# Minibinder substitutions against an AraC family regulator

The target is an AraC family transcriptional regulator from Pseudomonadota.

Target sequence: MSDQSDHLRQIAAVDGHGYRIGKAIDWLKTNIASPLRVEELASRVQMSTPSFHHHFRQLAGMSPLRYQKWLRLNEARRLMLNEHYDVTTAAYAVGYESLSHFSREYTRMFGESPKRDITELRKSAGKL

Starting binder sequence: SDEGLTEKQKAIKTMSEYQVRTLIDLAKTGMPKGELAETASKIISGLSPEEKEMFAKVAKELMQ

Computed backbone of the complex, before any changes:
């Protein structure tokens, strides 16, 4: 009786963890500019902070903070290419408070400064 | 849908589906190829043999 109950809880926890991490990712996608407090996000999806870190890395292959950084940098790139935002406007729109910080992280992620990347992408249309 | 799978295998399949969909999302957003490969490698290195087998099956189904 208790042994089977423990087994069922383990199965439910795995299913629930995947679903809850999925909800956390959806929250990150819809709240790109919001500051990320991992403890708050974990609580929002009804997980302890240690369990959230573990399962997020297990399912996404990276930390929640790194995932948000990717989302922010990618959205800034889209805004500059498709919505014609300048670098300053795009950086602030995705939640950065410093252009130099944004430029460094953008360059680390994409290999080029924001301005050069957009110039090259416009020349290379469709090669991304 | 889950015909012939044990309850444990169903849970593993669900986990694999979330993992593969995460990788598909990252690829669609244009994550650099090297970083995407590193992310996939980190996911796969954390899996048991049974989990790796399911991951491969799910990846085949979802990435077609």
């Amino acid at each position: 009786m208790s042994d089977q109950s423990d087994h069922l809880r383990q199965i439910a926890a795995v299913d629930g963890h995947g679903y809850r991490i999925g909800k956390a990712i959806d929250w990150l996608k819809t709240n790109i500019a919001s500051p990320l407090r991992v403890e708050e996000l974990a609580s929002r999806v009804q997980m302890s902070t240690p369990s959230f870190h573990h399962h997020f890395r297990q399912l996404a292959g990276m930390s929640p903070l790194r995932y948000q950084k990717w989302l922010r940098l990618n959205e800034a790139r889209r805004l500059m290419l498709n919505e014609h935002y300048d670098v300053t406007t795009a950086a602030y729109a995705v939640g950065y408070e410093s252009l130099s910080h944004f430029s460094r992280e953008y360059t680390r992620m994409f290999g080029e400064s924001p301005k050069r990347d957009i110039t090259e992408l416009r020349k290379s249309a469709g090669k991304l | 849908s889950d015909e012939g799978l044990t309850e444990k295998q169903k849970a593993i399949k669900t986990m694999s589906e979330y993992q593969v969909r995460t990788l598909i999302d990252l690829a669609k957003t244009g994550m650099p190829k090297g970083e995407l490969a590193e992310t996939a490698s980190k996911i796969i290195s954390g899996l048991s043999p049974e989990e790796k087998e399911m991951f491969a099956k799910v990846a085949k189904e979802l990435m077609q």

All structures and binding effects described here are computed, and none is an experimental measurement.

## Positions on the binder's three helices

The first mutant carries A11I in helix 1, where alanine only grazes target D15. It is a much poorer predicted binder than the starting design, which remains the parent. No reliable bound arrangement emerges, possibly because the larger, branched isoleucine does not fit where a methyl group did.

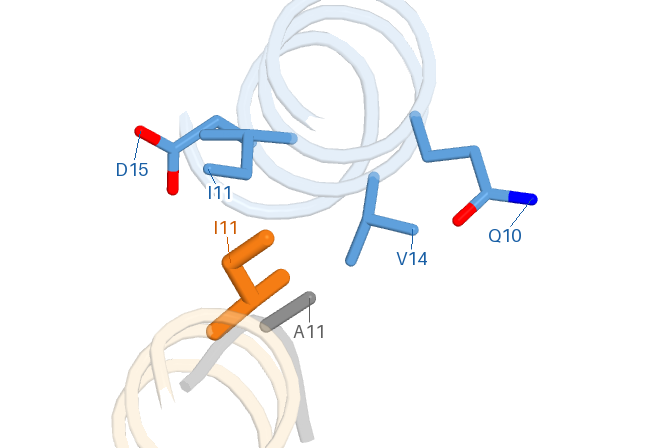
A11I near target Q10, I11, V14 and D15, with the old side chain gray, the new one orange and target residues blue. Each close-up shows one of several predicted models, with close polar atoms joined by dashes; the text goes by what most predictions agree on, which may be fewer bonds.

In helix 2, E35P replaces a glutamate that forms a salt bridge with target R66 and rests against target M109. Predicted affinity is far lower, and the binder cannot be placed with confidence. Proline lacks both the charge and a backbone NH, so it may disturb the helix as well as remove the salt bridge.

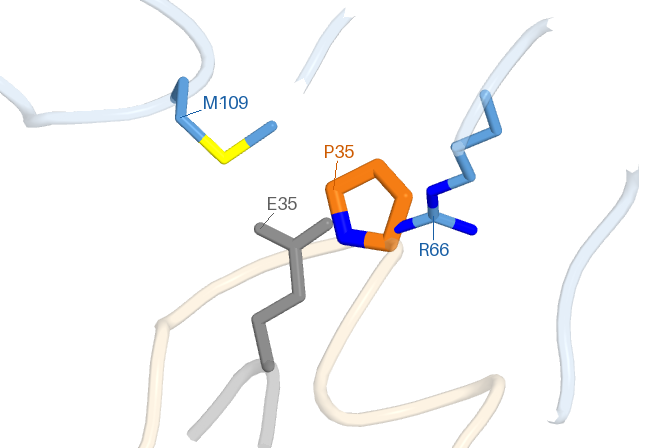
E35P overlaid on the parent's pose, with target R66 and M109.

M63I alters a helix 3 residue that has no consistent contact with the target. The mutant is a much better predicted binder and becomes the parent. I63 makes no consistent contact either, but the backbone of binder T29 now hydrogen-bonds to target N74, T29 loses its packing against target W70, and binder P32 reaches target F110. The effect may be indirect, through the binder's own fold, but the contacts do not establish a cause.

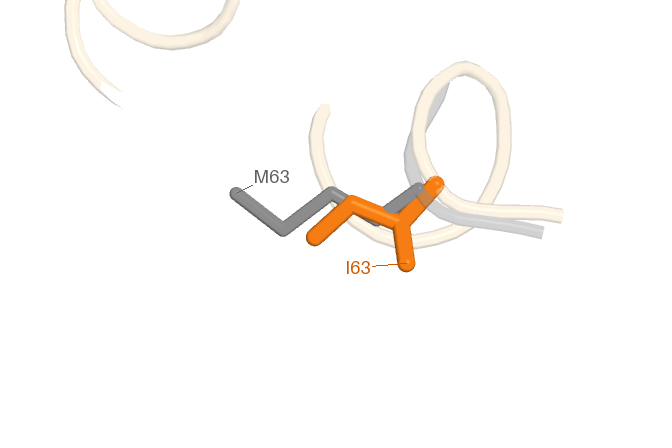
M63I, with the old binder overlaid on the new pose and no target residue near enough to draw.

## Around target W70

L26I changes a helix 1 leucine that lies against target Y67 in the parent. Predicted affinity is much lower, with no dependable model of the complex. The two side chains are isomers, so shape is the likely issue: isoleucine branches closer to the backbone and may fit poorly beside the aromatic ring.

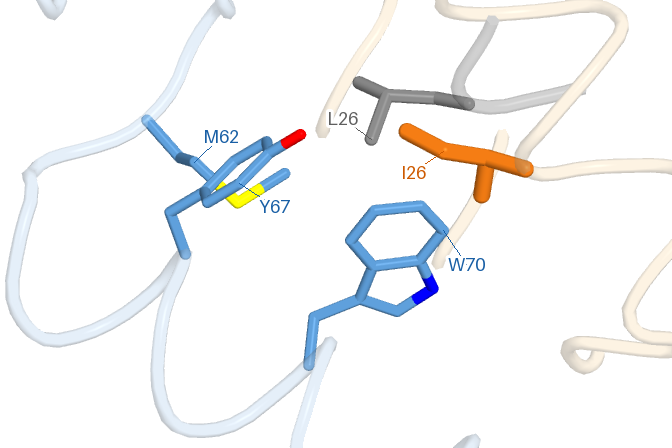
L26I with target M62, Y67 and W70.

In the loop after helix 1, P32I replaces a proline that touches target W70, M109 and F110. This mutant is a far poorer predicted binder, and its position on the target is uncertain. Isoleucine is also nonpolar, which suggests that proline's compact ring or its restraint on the backbone is what suits this patch.

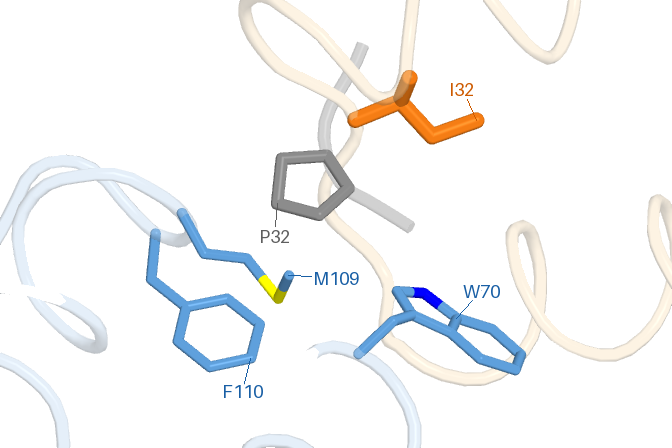
P32I with target W70, M109 and F110.

Next door, M31V shortens a binder side chain that leans on target W70. The result is much lower predicted affinity. No trustworthy pose is available, but valine plausibly lacks the reach and flexibility that let methionine lie against the indole ring.

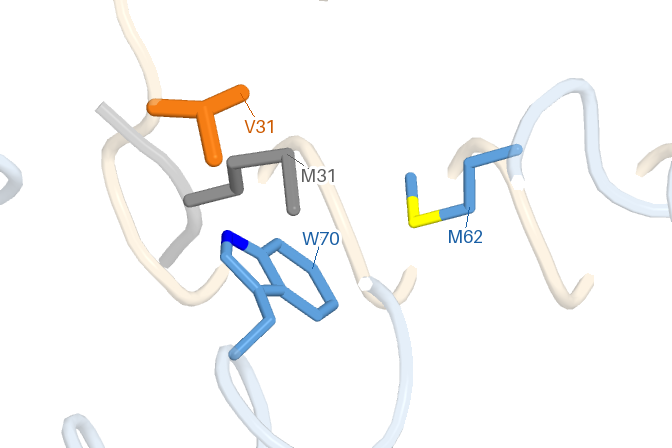
M31V with target M62 and W70.

G30F puts an aromatic ring in the same loop, where glycine only brushes target W70. The mutant is a much poorer predicted binder and finds no convincing placement. The turn may need backbone angles that glycine adopts easily, or there may be no room for the ring.

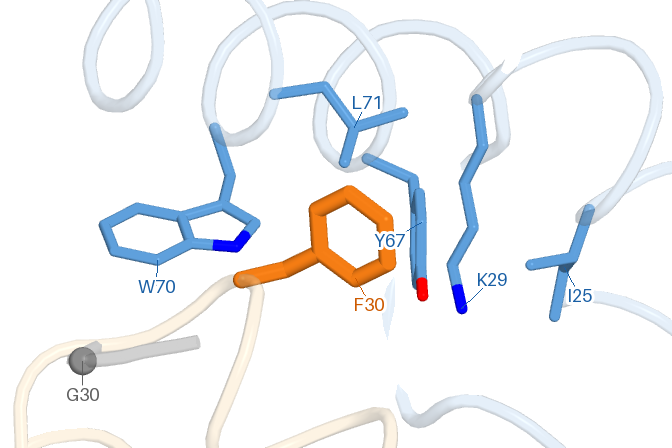
G30F overlaid on the parent's pose, with target I25, K29, Y67, W70 and L71.

## Helix 1 near target G18 and Q58

M15Y replaces a methionine that sits against target Q58 in the parent. Predicted affinity is far lower. Yet the tyrosine touches target V14, G18, Q58 and L59 and hydrogen-bonds to Q58, and other helix 1 residues gain contacts too. Meanwhile, binder P32 loses target F110 and binder T39 loses target M62. Accommodating the ring may cost packing elsewhere, though the contacts do not clearly explain so large a drop.

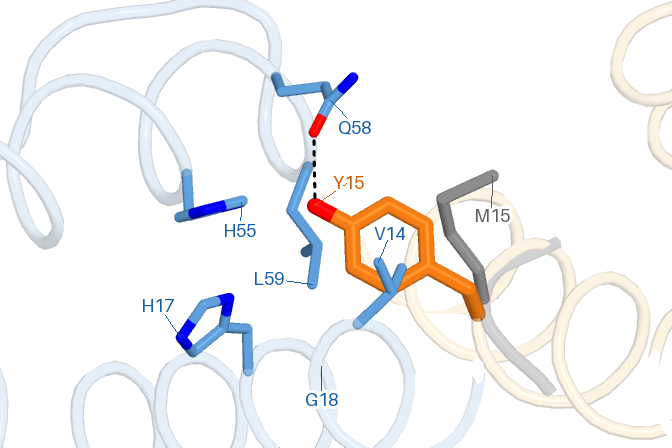
M15Y, with the old binder overlaid on the new pose, beside target V14, H17, G18, H55, Q58 and L59.

One helical turn along, Y18E exchanges a tyrosine that covers target G18 and Y19 for glutamate. This makes a much poorer predicted binder, with no well-defined complex. A flat ring can lie close over a glycine and its aromatic neighbor, whereas a carboxylate probably pays too much for leaving water there.

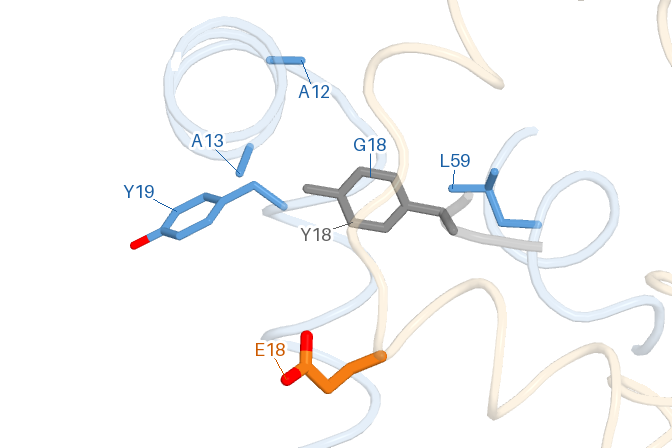
Y18E overlaid on the parent's pose, with target A12, A13, G18, Y19 and L59.

## Polar positions on and off the interface

K42N changes a helix 2 lysine whose positive charge lies near that of target R66. Predicted affinity is higher, and K42N joins M63I in the parent. The asparagine rests against target G61 and hydrogen-bonds to its backbone. Both relief of the repulsion and the new bond may contribute, and this mutant cannot separate them.

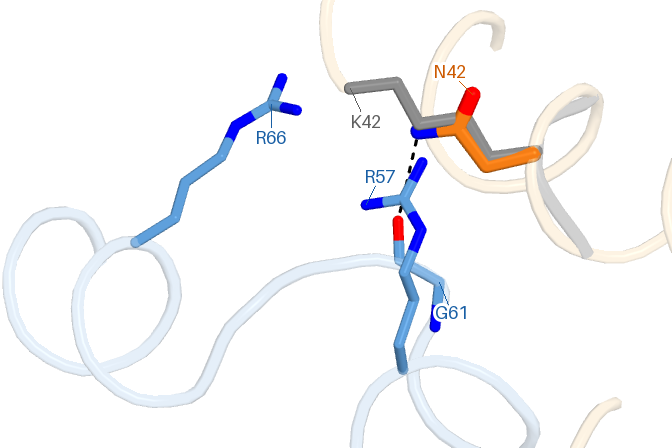
K42N with target R57, G61 and R66.

Near the binder's N terminus, D2Q neutralizes a loop residue with no lasting target contact. Predicted affinity is essentially unchanged, so the parent is kept. The glutamine also stays clear of the target, which probably explains the tolerance, although the pose shifts and binder L26 loses contact with target W70.

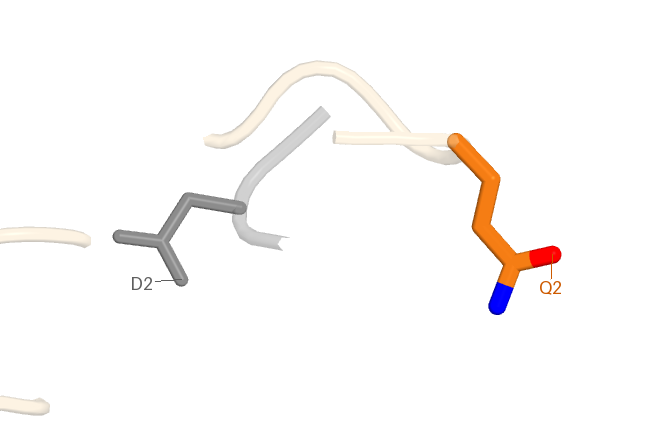
D2Q, with the old binder overlaid on the new pose and no target residue near enough to draw.

T29Q lengthens the last residue of helix 1, whose backbone hydrogen-bonds to target N74. The mutant is about as good a predicted binder as the parent and is not carried forward. Glutamine keeps that bond and adds packing and a hydrogen bond with target W70. The cost of ordering and desolvating a longer polar side chain may cancel these gains.

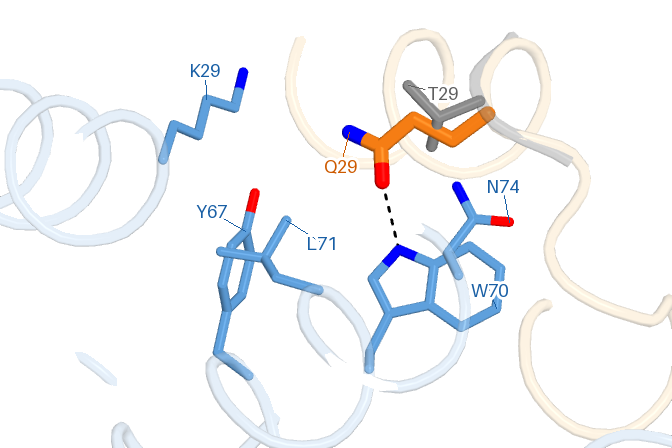
T29Q with target K29, Y67, W70, L71 and N74.

## The target surface from Q58 to Y67

In helix 1, T22F replaces a small polar residue that touches target A60. This mutant is a better predicted binder and becomes the parent, retaining M63I and K42N. The phenylalanine reaches target I25, L59, A60, M62 and Y67, and binder I43 gains contact with target L59. Filling this hydrophobic pocket likely outweighs the contacts lost between binder M15 and target Q58 and between binder L26 and target Y67.

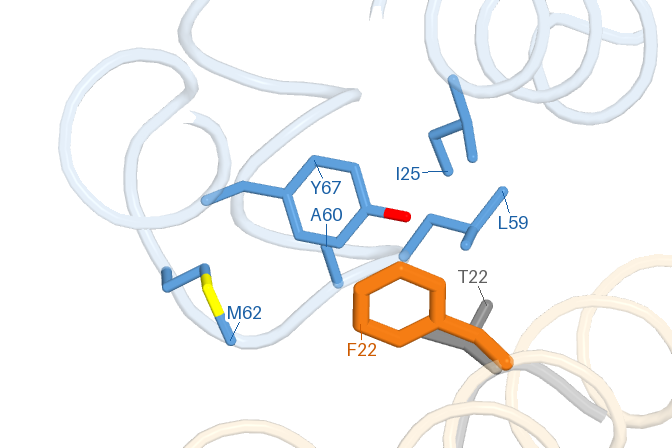
T22F with target I25, L59, A60, M62 and Y67.

E35Q returns to the binder glutamate that pairs with target R66 and touches target M109. Predicted affinity stays about the same, and the parent keeps E35. Glutamine preserves the M109 contact and hydrogen-bonds to R66 and to the backbone of target R108. The charge thus seems dispensable when hydrogen bonds replace it, so the E35P result more likely reflects helix distortion or the loss of polar contacts altogether.

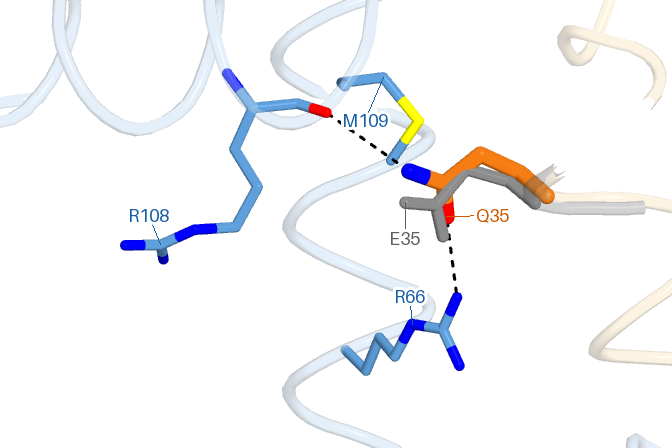
E35Q with target R66, R108 and M109.

Q19H alters a helix 1 glutamine that hydrogen-bonds to the backbone of target Q58 and lies against target L59. Predicted affinity is lower. Histidine keeps both interactions, but binder Y18 trades target G18 and Y19 for L8 and I11, binder T14 picks up target I11, and binder F22 loses target I25. The stiffer ring may maintain its bond at the expense of its neighbors' fit.

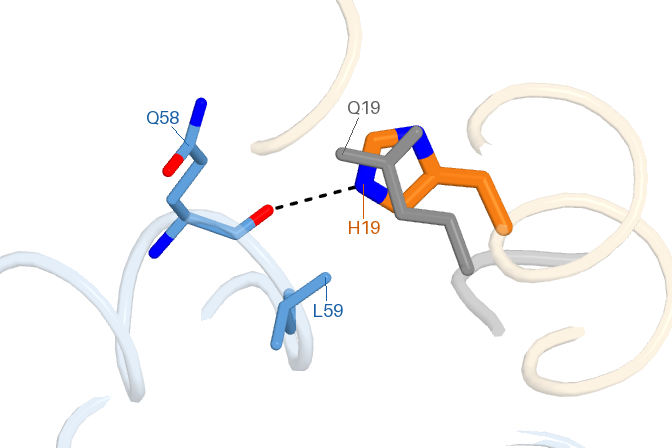
Q19H with target Q58 and L59.

F22L puts leucine in place of the binder ring that contacts target I25, L59, A60, M62 and Y67. The mutant is a far poorer predicted binder. Leucine retains only A60 and Y67, and the pose shifts: binder Y18 leaves target G18 and Y19, and binder P32 leaves target F110, while binder T29 meets target W70. Taken with threonine, this suggests that the pocket needs a large side chain, perhaps an aromatic one, and that hydrophobicity alone is insufficient.

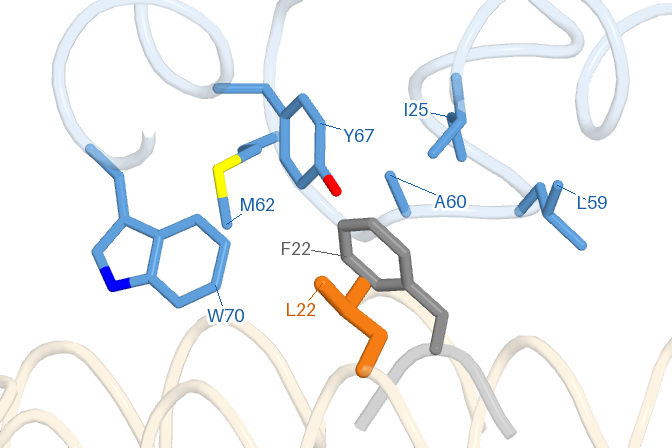
F22L with target I25, L59, A60, M62, Y67 and W70.

## The interface as a whole

The best design of the series combines T22F, K42N and M63I. It is a much better predicted binder than the start, with a confidently modelled interface.

Final binder sequence: SDEGLTEKQKAIKTMSEYQVRFLIDLAKTGMPKGELAETASNIISGLSPEEKEMFAKVAKELIQ

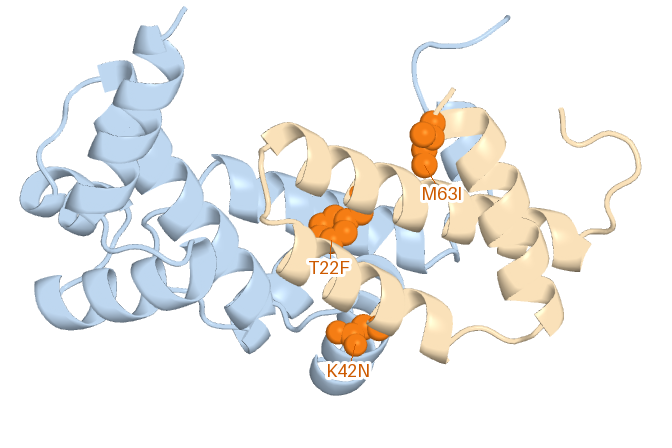
The final complex, with the target pale blue, the binder pale orange and side chains that differ from the start as orange spheres.

Along binder helix 1, the predictions favor phenylalanine at 22 for the pocket around target A60, tyrosine at 18 over target G18 and Y19, and glutamine at 19 for the backbone of target Q58. They also prefer small A11, flexible M15 and L26 to the alternatives tried. In the binder loop, they favor G30, M31 and P32 beside target W70, with the proline extending to target M109 and F110.

On binder helix 2, the predictions favor a hydrogen-bonding glutamate or glutamine at 35 and a neutral asparagine at 42. Away from the interface, they prefer isoleucine to methionine at 63. Binder D25 pairs with target K29, and binder T39 and I43 pack around target G61, but these positions are untested.

The computed results argue against a positive charge near target R66, proline within helix 2, a carboxylate at 18, a smaller side chain at 22, and bulky or β-branched replacements in the loop. Extra contacts alone do not ensure higher predicted affinity, so each substitution is best judged across the whole interface.